# Shaping a minibinder against a thioesterase

The target is a thioesterase superfamily protein from Ectothiorhodospiraceae, or possibly one domain of it.

Target sequence: MNQNTDTTLLAEAEIPVRWGDMDALGHVNNTIYFRYFEQVRIEWLQQIGVGESVGGGTALGPVVVNAFCEFRRAIVYPATLNVRMFGDTPRRSSFDTRYEIRDAGDGGVVYATGSARVVWVDHHAGRAVAVPANVRALLPAS

Starting minibinder: DEEDEDEALGLGRDLVPIIVPYEEDGVRKMRMVQFARSALDAPPEELTDAQRELRRLRREQERR

Computed backbone of the complex, before any changes:
Amino acid sequence: MNQNTDTTLLAEAEIPVRWGDMDALGHVNNTIYFRYFEQVRIEWLQQIGVGESVGGGTALGPVVVNAFCEFRRAIVYPATLNVRMFGDTPRRSSFDTRYEIRDAGDGGVVYATGSARVVWVDHHAGRAVAVPANVRALLPAS
Amino acid sequence: DEEDEDEALGLGRDLVPIIVPYEEDGVRKMRMVQFARSALDAPPEELTDAQRELRRLRREQERR
Repeated sequence: MNQNTDTTLLAEAEIPVRWGDMDALGHVNNTIYFRYFEQVRIEWLQQIGVGESVGGGTALGPVVVNAFCEFRRAIVYPATLNVRMFGDTPRRSSFDTRYEIRDAGDGGVVYATGSARVVWVDHHAGRAVAVPANVRALLPAS
Repeated sequence: DEEDEDEALGLGRDLVPIIVPYEEDGVRKMRMVQFARSALDAPPEELTDAQRELRRLRREQERR
């Protein structure tokens, strides 16, 4: 069996690159790639009805505790990105997300891959809590 | 043990992201880890090896 079946596509977005995303070297700044991951993640969270949890002012919500990015090809303005986010089998309080950034006009061009670990947190208590049942239901089963 | 890592993150409200570029087997990569602000000054024995390395790299970048 292919281990890739342990992830599922959660969301996909087309993101236009902004001129201001580039640094003085003429390419999108490396840290901006994490913002592309964040954008598709936030859109997913809003689509599934937990978007208010990320805005602050609520006691429970997701926090990204670490993230990784592997750079395959520099992104140069102008471009439109296709960003896909996949989810992995959850633990009690967390799950891993994985990302692909491709050119929207040419899916054979891969700009980057990455990952981020999402932990559900009680902001008042400062500790991890269980991933909500409606979120867990969208992730691969054990 | 995976649950232990989530609990060990110190998930209070005063988190500082540490973003560090690195290279592995000729491939350029970048990682981000959230730290409690207090961990930036914590004794090294209170940190994992990965946390110590990330803090060292952040301090090196800040010296410029």

Every structure and outcome here is a computer prediction, not a laboratory measurement.

## 1. What do E3Q, M30W and Q34K do to the starting binder?

Computed binding goes down, and the mutant cannot be placed reliably on the target. Originally, E3 in the binder's first helix forms a salt bridge with target R92, which neutral glutamine cannot supply. On the binder's second strand, M30 nestles against target N30, T31, F34 and F71, while Q34 lies on target V65. Added bulk or charge there might also interfere. The starting design remains the current lead, the parent of each mutant until one improves on it.

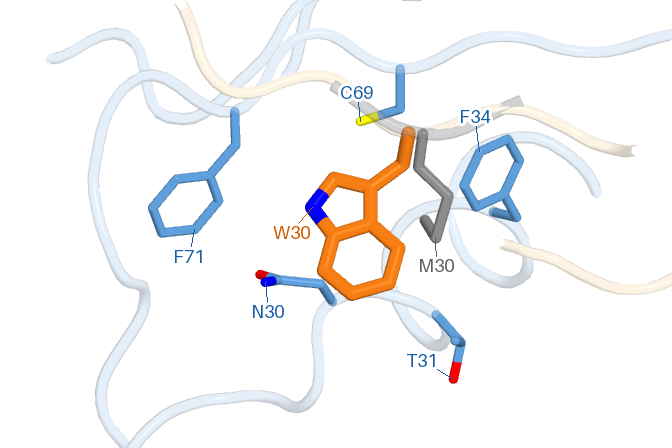
Binder M30W beside target N30, T31, F34, C69 and F71, with the old side chain gray, the new one orange and target residues blue. Throughout, dashed lines are the polar contacts of just the one model drawn; the description keeps to bonds found in a majority of the models.

## 2. How does the binder fare with L9F, Y22F and Q34W?

Predicted binding is much weaker, and no dependable complex emerges. In the current lead, L9 of the first helix and Q34 both rest on target V65, while Y22 on the first strand only grazes target F68. Two large rings might crowd that valine, although no single replacement can be blamed.

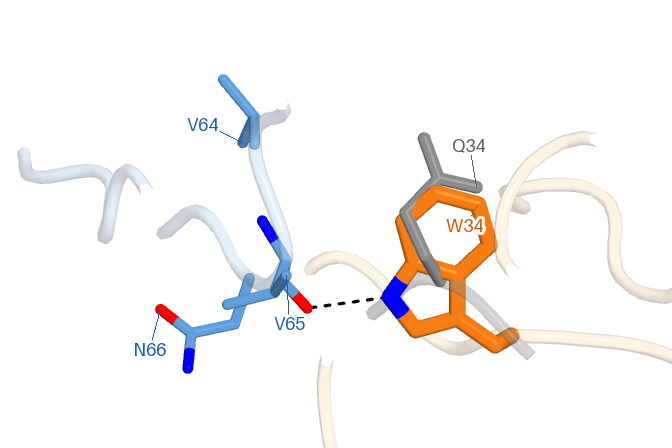
Binder Q34W with target V64, V65 and N66.

## 3. What about Q34T alone?

This replacement is predicted to diminish binding, leaving the binder's position uncertain. Besides touching target V65, binder Q34 shares a backbone hydrogen bond with it. Threonine usually suits strands, but its branch next to the backbone may fit poorly at this spot.

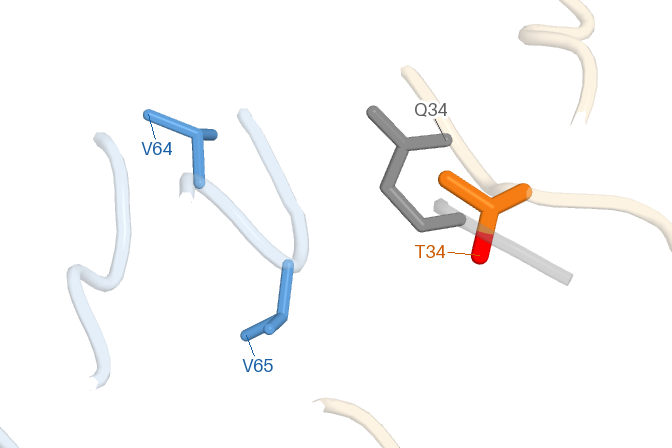
Binder Q34T with target V64 and V65.

## 4. What follows from E2W, L15E and M32S?

Predicted affinity falls sharply, with no trustworthy arrangement to inspect. In the current lead, E2 near the start of the first helix touches target R91, and first-strand L15 brushes target V63. M32, on the second strand, lies against target F34, N66 and A67. Serine would offer far less nonpolar surface there, one possible cause among three.

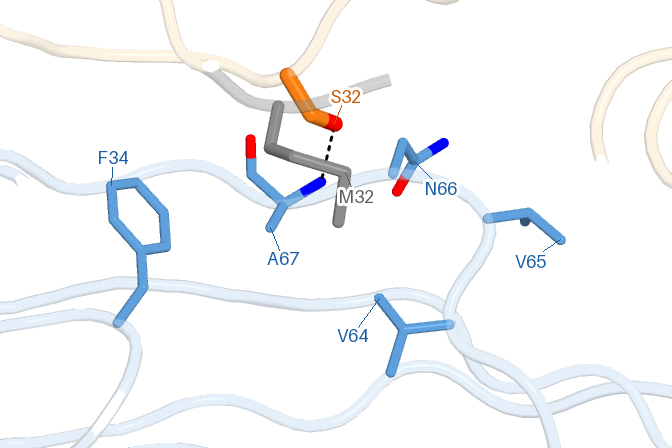
Binder M32S with target F34, V64, V65, N66 and A67.

## 5. How does the larger side chain of M32W do?

It is predicted to be harmful, and the model finds no settled way to dock it. Binder M32 fits beside target F34 while its backbone bonds to target A67. Methionine can bend to follow a surface, whereas tryptophan's rigid rings may prevent the two backbones from meeting.

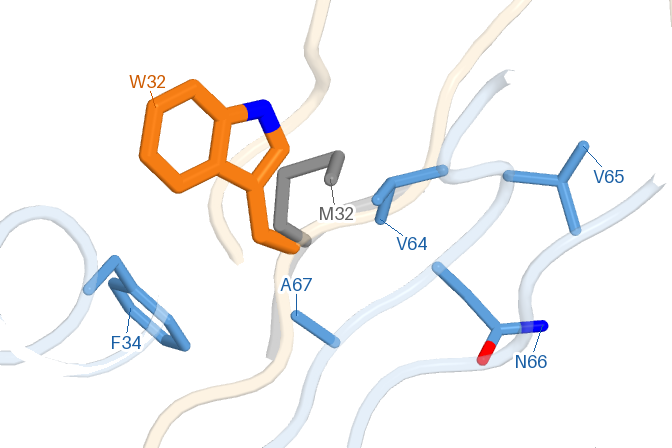
Binder M32W with target F34, V64, V65, N66 and A67.

## 6. Where do R28W, E46D and T48S take the design?

Computed binding goes down, and the complex becomes uncertain. Binder E46 and T48 sit in a loop without lasting target contacts. R28, on the second strand, lies against target F71 and pairs with its backbone. That makes R28W the natural suspect, though this mutant does not isolate it.

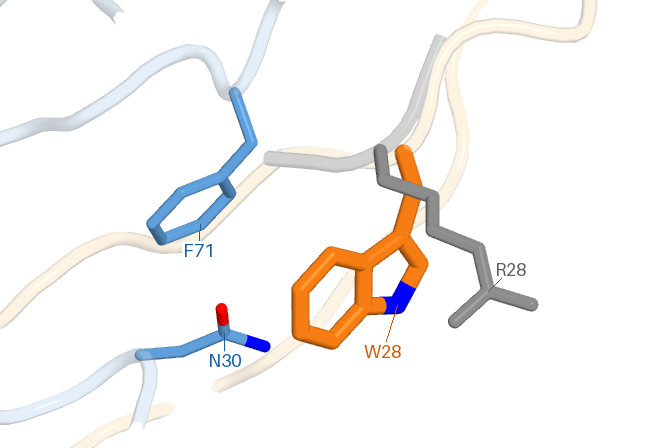
Binder R28W with target N30 and F71.

## 7. What happens when Q34N shortens the side chain?

The replacement is predicted to be harmless, with binding about level. Binder N34 keeps both of glutamine's contacts with target V65 and adds a hydrogen bond to the backbone of target V64, while binder M32 loses touch with target N66. Unlike threonine, asparagine retains an amide, which may explain the tolerance. The current lead keeps Q34.

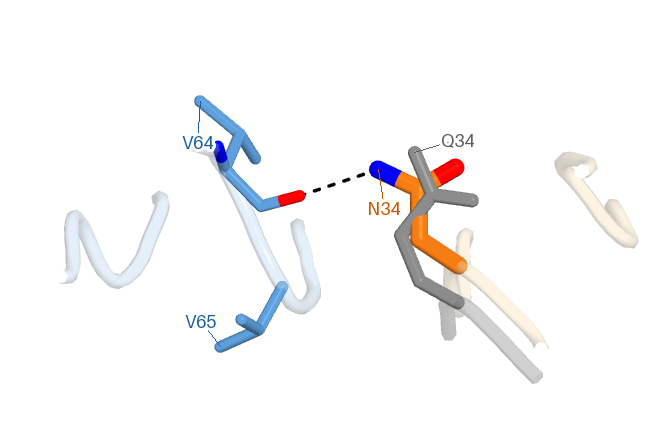
Binder Q34N with target V64 and V65.

## 8. What is the effect of E2L, V27A and K29V?

Predicted binding is far weaker, and the mutant's placement is unreliable. In the current lead, E2 touches target R91, while V27 and K29 on the second strand both contact target E70. These replacements shrink both neighbors of that glutamate and remove charges that complement both target residues. Any of these losses could matter.

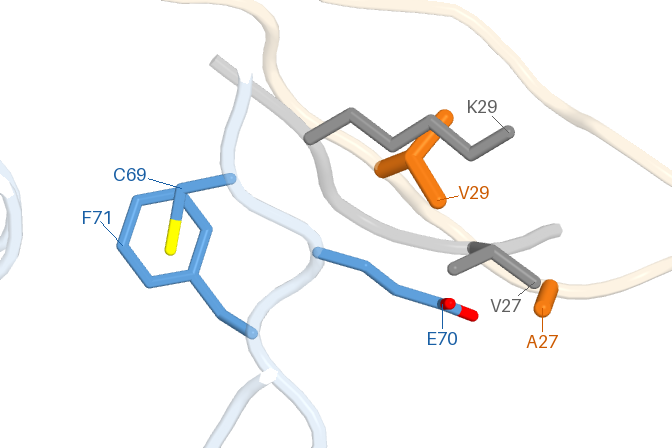
Binder K29V and V27A with target C69, E70 and F71.

## 9. How does R28L perform by itself?

Predicted affinity falls, with no clear binding geometry. Binder R28 lies against target F71, so leucine might seem a reasonable partner for that ring. The result suggests that a branched hydrophobic group suits this position less well than arginine's flexible chain and polar tip.

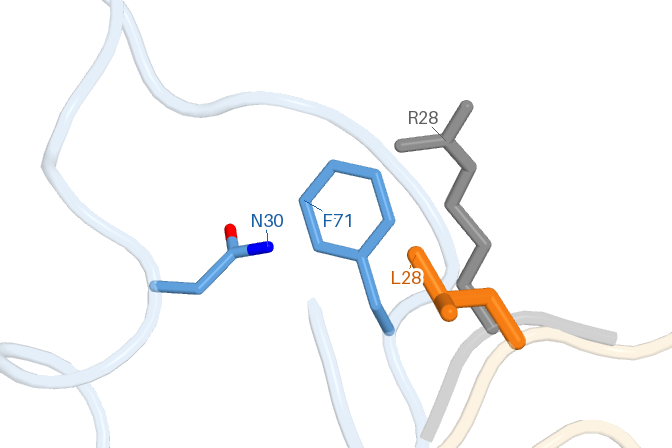
Binder R28L with target N30 and F71.

## 10. What comes of D6Y, P21L and R31L?

Together they are predicted to boost binding greatly, and this mutant becomes the current lead. In the first helix, D6 hydrogen-bonds to target S93. Its successor Y6 bonds to target S94 instead and lies against S94, V119 and A128, a mixed surface suited to a ring with a polar tip. Binder E2 also gains a bond to target S94.

On the first strand, L21 reaches target N30, where proline has no lasting contact, and restores a backbone NH that may steady the strand. On the second, L31 gives up arginine's contact with target F68 and only skims target A67. The credit belongs to the three jointly.

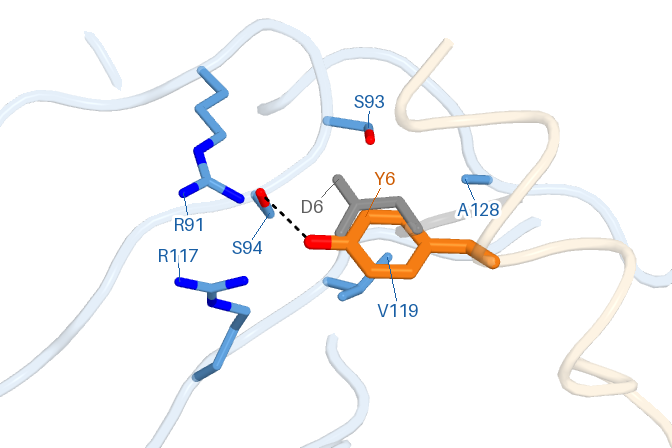
Binder D6Y with target R91, S93, S94, R117, V119 and A128.

## 11. How does this design respond to E3D, R28A and M32K?

Computed binding goes down steeply, and no credible complex results. In the current lead, E3 forms a salt bridge with target R92 and a hydrogen bond with target S93, and R28's side chain bonds to target N30. Aspartate shortens the first side chain, and alanine removes the second's polar group. M32K also puts a charge beside target F34, plausibly a costly change, though not one tested alone.

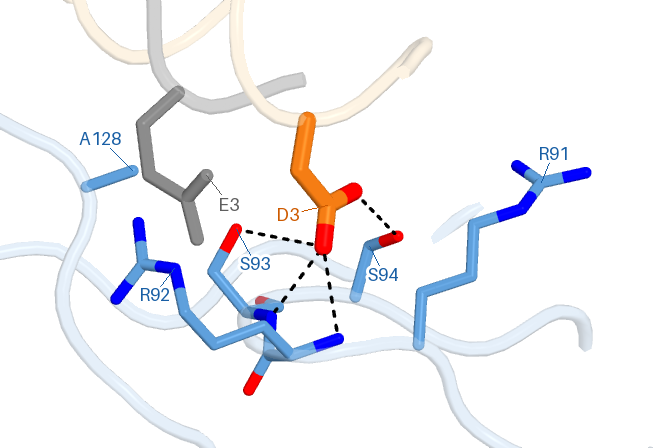
Binder E3D with target R91, R92, S93, S94 and A128.

## 12. What do E7D, K29E and M32L bring?

They are predicted to be very harmful, and the docking is unresolved. E7 in the binder's first helix only brushes target R127. Binder K29 lies against target F68 and E70, so reversing its charge could repel E70. Leucine keeps position 32 hydrophobic, but its branched shape may not follow target F34, N66 and A67 as methionine does.

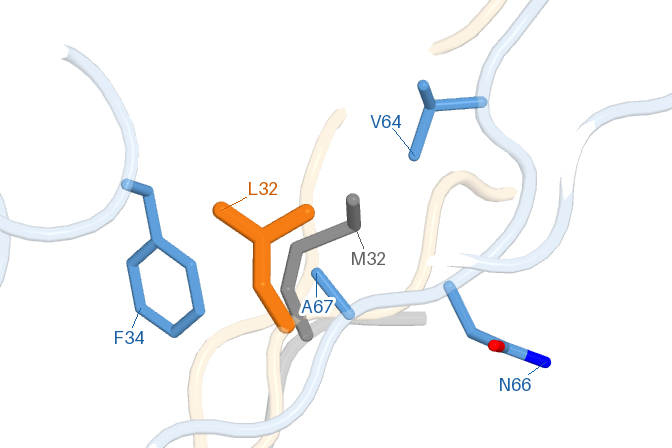
Binder M32L with target F34, V64, N66 and A67.

## 13. What is the result of L21T, R28N and Q34Y?

Predicted binding is weaker. Three binder contacts with target N30 disappear: those of position 21, position 28 and the unchanged M30. Binder M30 also loses its side-chain contact with target C69, and L9 leaves target V65.

There are gains too. Binder Y34 covers target V64 as well as V65, K29 forms a salt bridge with target E70, and L31 meets target F68. Both replaced second-strand residues keep their backbone bonds. Thinner coverage around target N30 may outweigh all this.

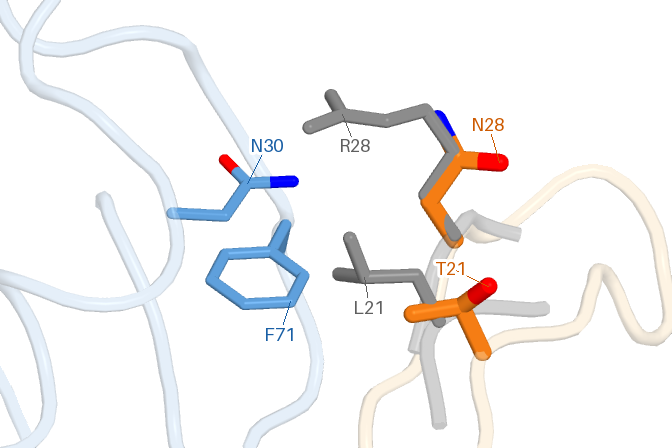
Binder R28N and L21T with target N30 and F71.

## 14. What does M30S do on its own?

Predicted affinity falls. Binder S30 retains the backbone bond to target C69 and still touches target F34 and F71, but loses methionine's side-chain contacts with target N30, T31 and C69. Binder I19 picks up target T31, while Y6 slips from target S94 and A128. Strand pairing alone is apparently not enough, and methionine's length probably helps fill this site.

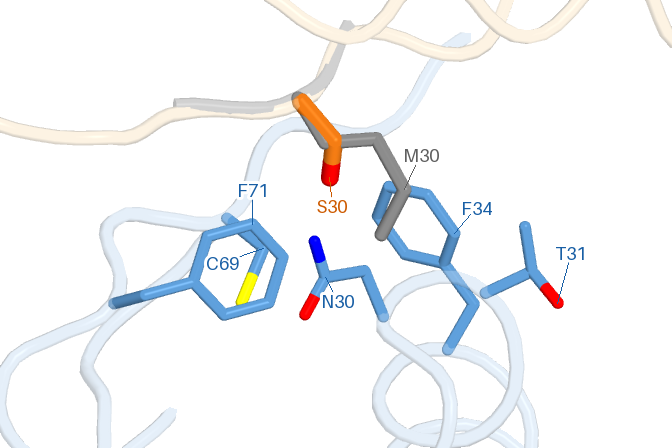
Binder M30S with target N30, T31, F34, C69 and F71.

## 15. How do E2N, R28K and K29L work out?

This set is predicted to diminish binding severely. Binder N2 loses glutamate's contacts with target R91 and S94. K28 holds on to target F71 but lacks arginine's bond to target N30, and L29 still touches target F68 and E70, now without a positive charge.

Binder Y6 trades target S94 and A128 for a hydrogen bond to target R117, and loop residue L11 gains target V119 and a backbone bond to target G126. The lost charges may matter, but their effects cannot be separated.

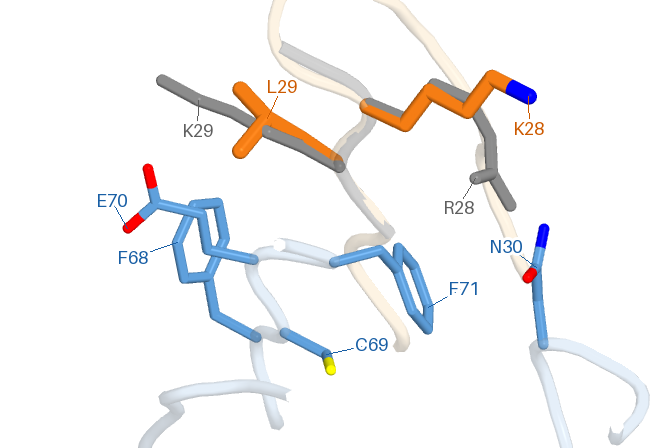
Binder K29L and R28K with target N30, F68, C69, E70 and F71.

## 16. What does R28W do without other replacements?

Computed binding goes down dramatically, and the mutant has no reliable placement. Tryptophan removes the arginine group that bonds to target N30 and brings bulk next to the backbone pairing with target F71. Taken with R28L, this suggests that large hydrophobic side chains fit badly here.

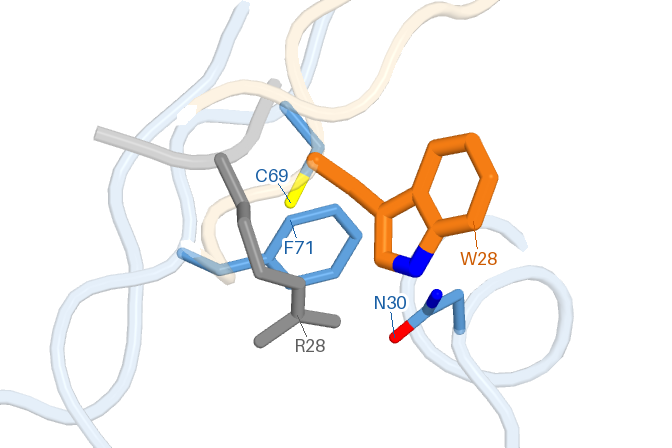
Binder R28W, laid onto the earlier design's pose, with target N30, C69 and F71.

## 17. What if E3R reverses a charge in the first helix?

Predicted binding is essentially unchanged. Binder R3 gives up glutamate's contacts with target R92 and S93, including the salt bridge. Meanwhile binder E5 forms a salt bridge with target R117, Y6 moves from target S94 toward V121 and R127, and L11 leaves target V121. The helix seems able to compensate by rearranging its contacts. The current lead retains E3.

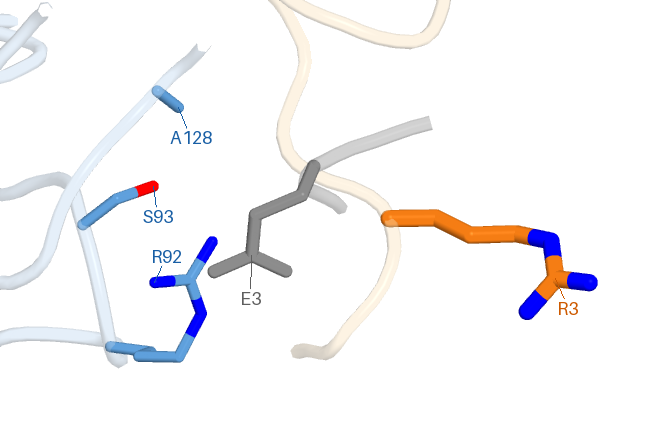
Binder E3R with target R92, S93 and A128.

## 18. How does R28S compare?

Predicted affinity rises, making this mutant the current lead. Binder S28 loses arginine's bond to target N30 but keeps both the backbone bond and the close contact with target F71. Binder Y6 gains a hydrogen bond to target R117 and loses touch with target A128.

The contacts do not fully explain the gain, but they show that the bond to target N30 is dispensable. A small polar side chain may let the strands pair more easily than arginine, leucine or tryptophan does.

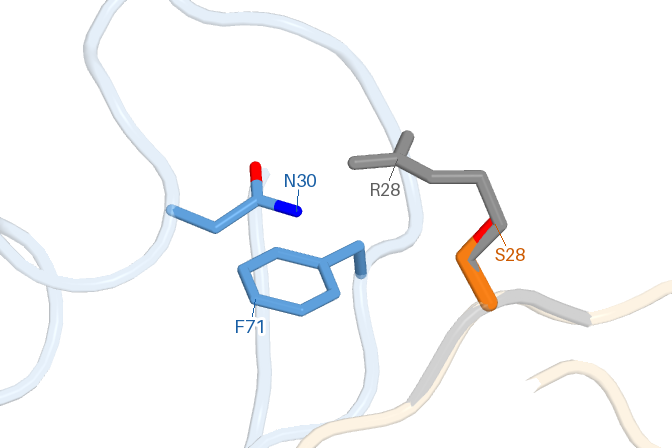
Binder R28S with target N30 and F71.

## 19. What happens with E3D, S28R and E53I?

Predicted binding is much weaker, so the current lead stands. Binder D3 keeps the salt bridge to target R92, fits less closely against it and adds a bond to target S93. R28 makes the same contacts with target F71 as serine, and position 53 in the second helix has no lasting target contact either way. Undoing R28S probably contributes, but the contacts do not account for so large a drop.

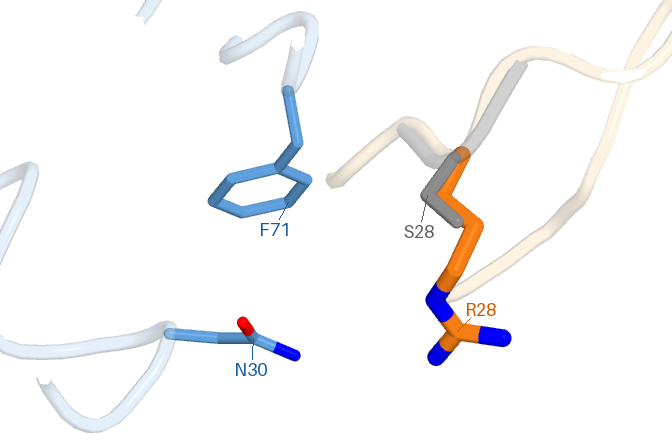
Binder S28R with target N30 and F71.

## What does this target want from a binder?

The best design is mutant 18, which carries D6Y, P21L, R28S and R31L. Its interface is modelled with confidence, and its predicted binding is far stronger than the starting design's.

Final minibinder: DEEDEYEALGLGRDLVPIIVLYEEDGVSKMLMVQFARSALDAPPEELTDAQRELRRLRREQERR

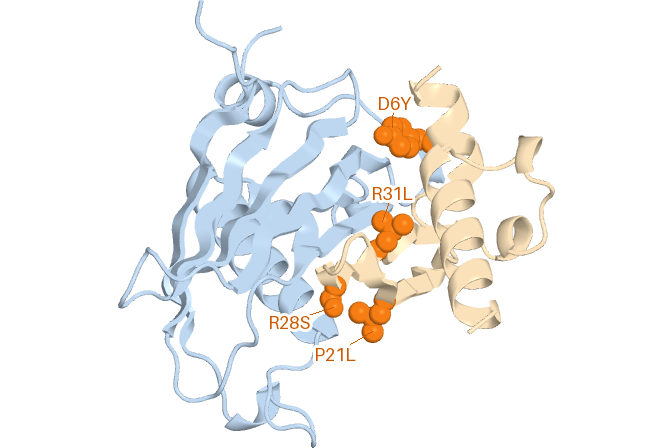
The whole final complex, with the target pale blue, the binder pale orange and side chains that differ from the start as orange spheres.

The predictions favor a binder strand whose positions 28, 30, 32 and 34 pair with the backbones of target F71, C69, A67 and V65. Along it, they prefer small, polar serine at 28, flexible methionines at 30 and 32 against target F34, and glutamine or asparagine at 34. Binder V27 and K29 beside target E70 seem worth keeping, though neither is tested alone.

They also favor tyrosine at binder position 6, against target S94, R117 and V119, in combination with leucines at 21 and 31. Binder L21 covers target N30, while L9 and L11 supply nonpolar contacts with target V65 and V121. Binder E3 and E7 form salt bridges with target R92 and R127, although the first appears optional.

The clearest replacements to avoid, each predicted to be harmful alone, are leucine or tryptophan at binder position 28, serine at 30, tryptophan at 32 and threonine at 34.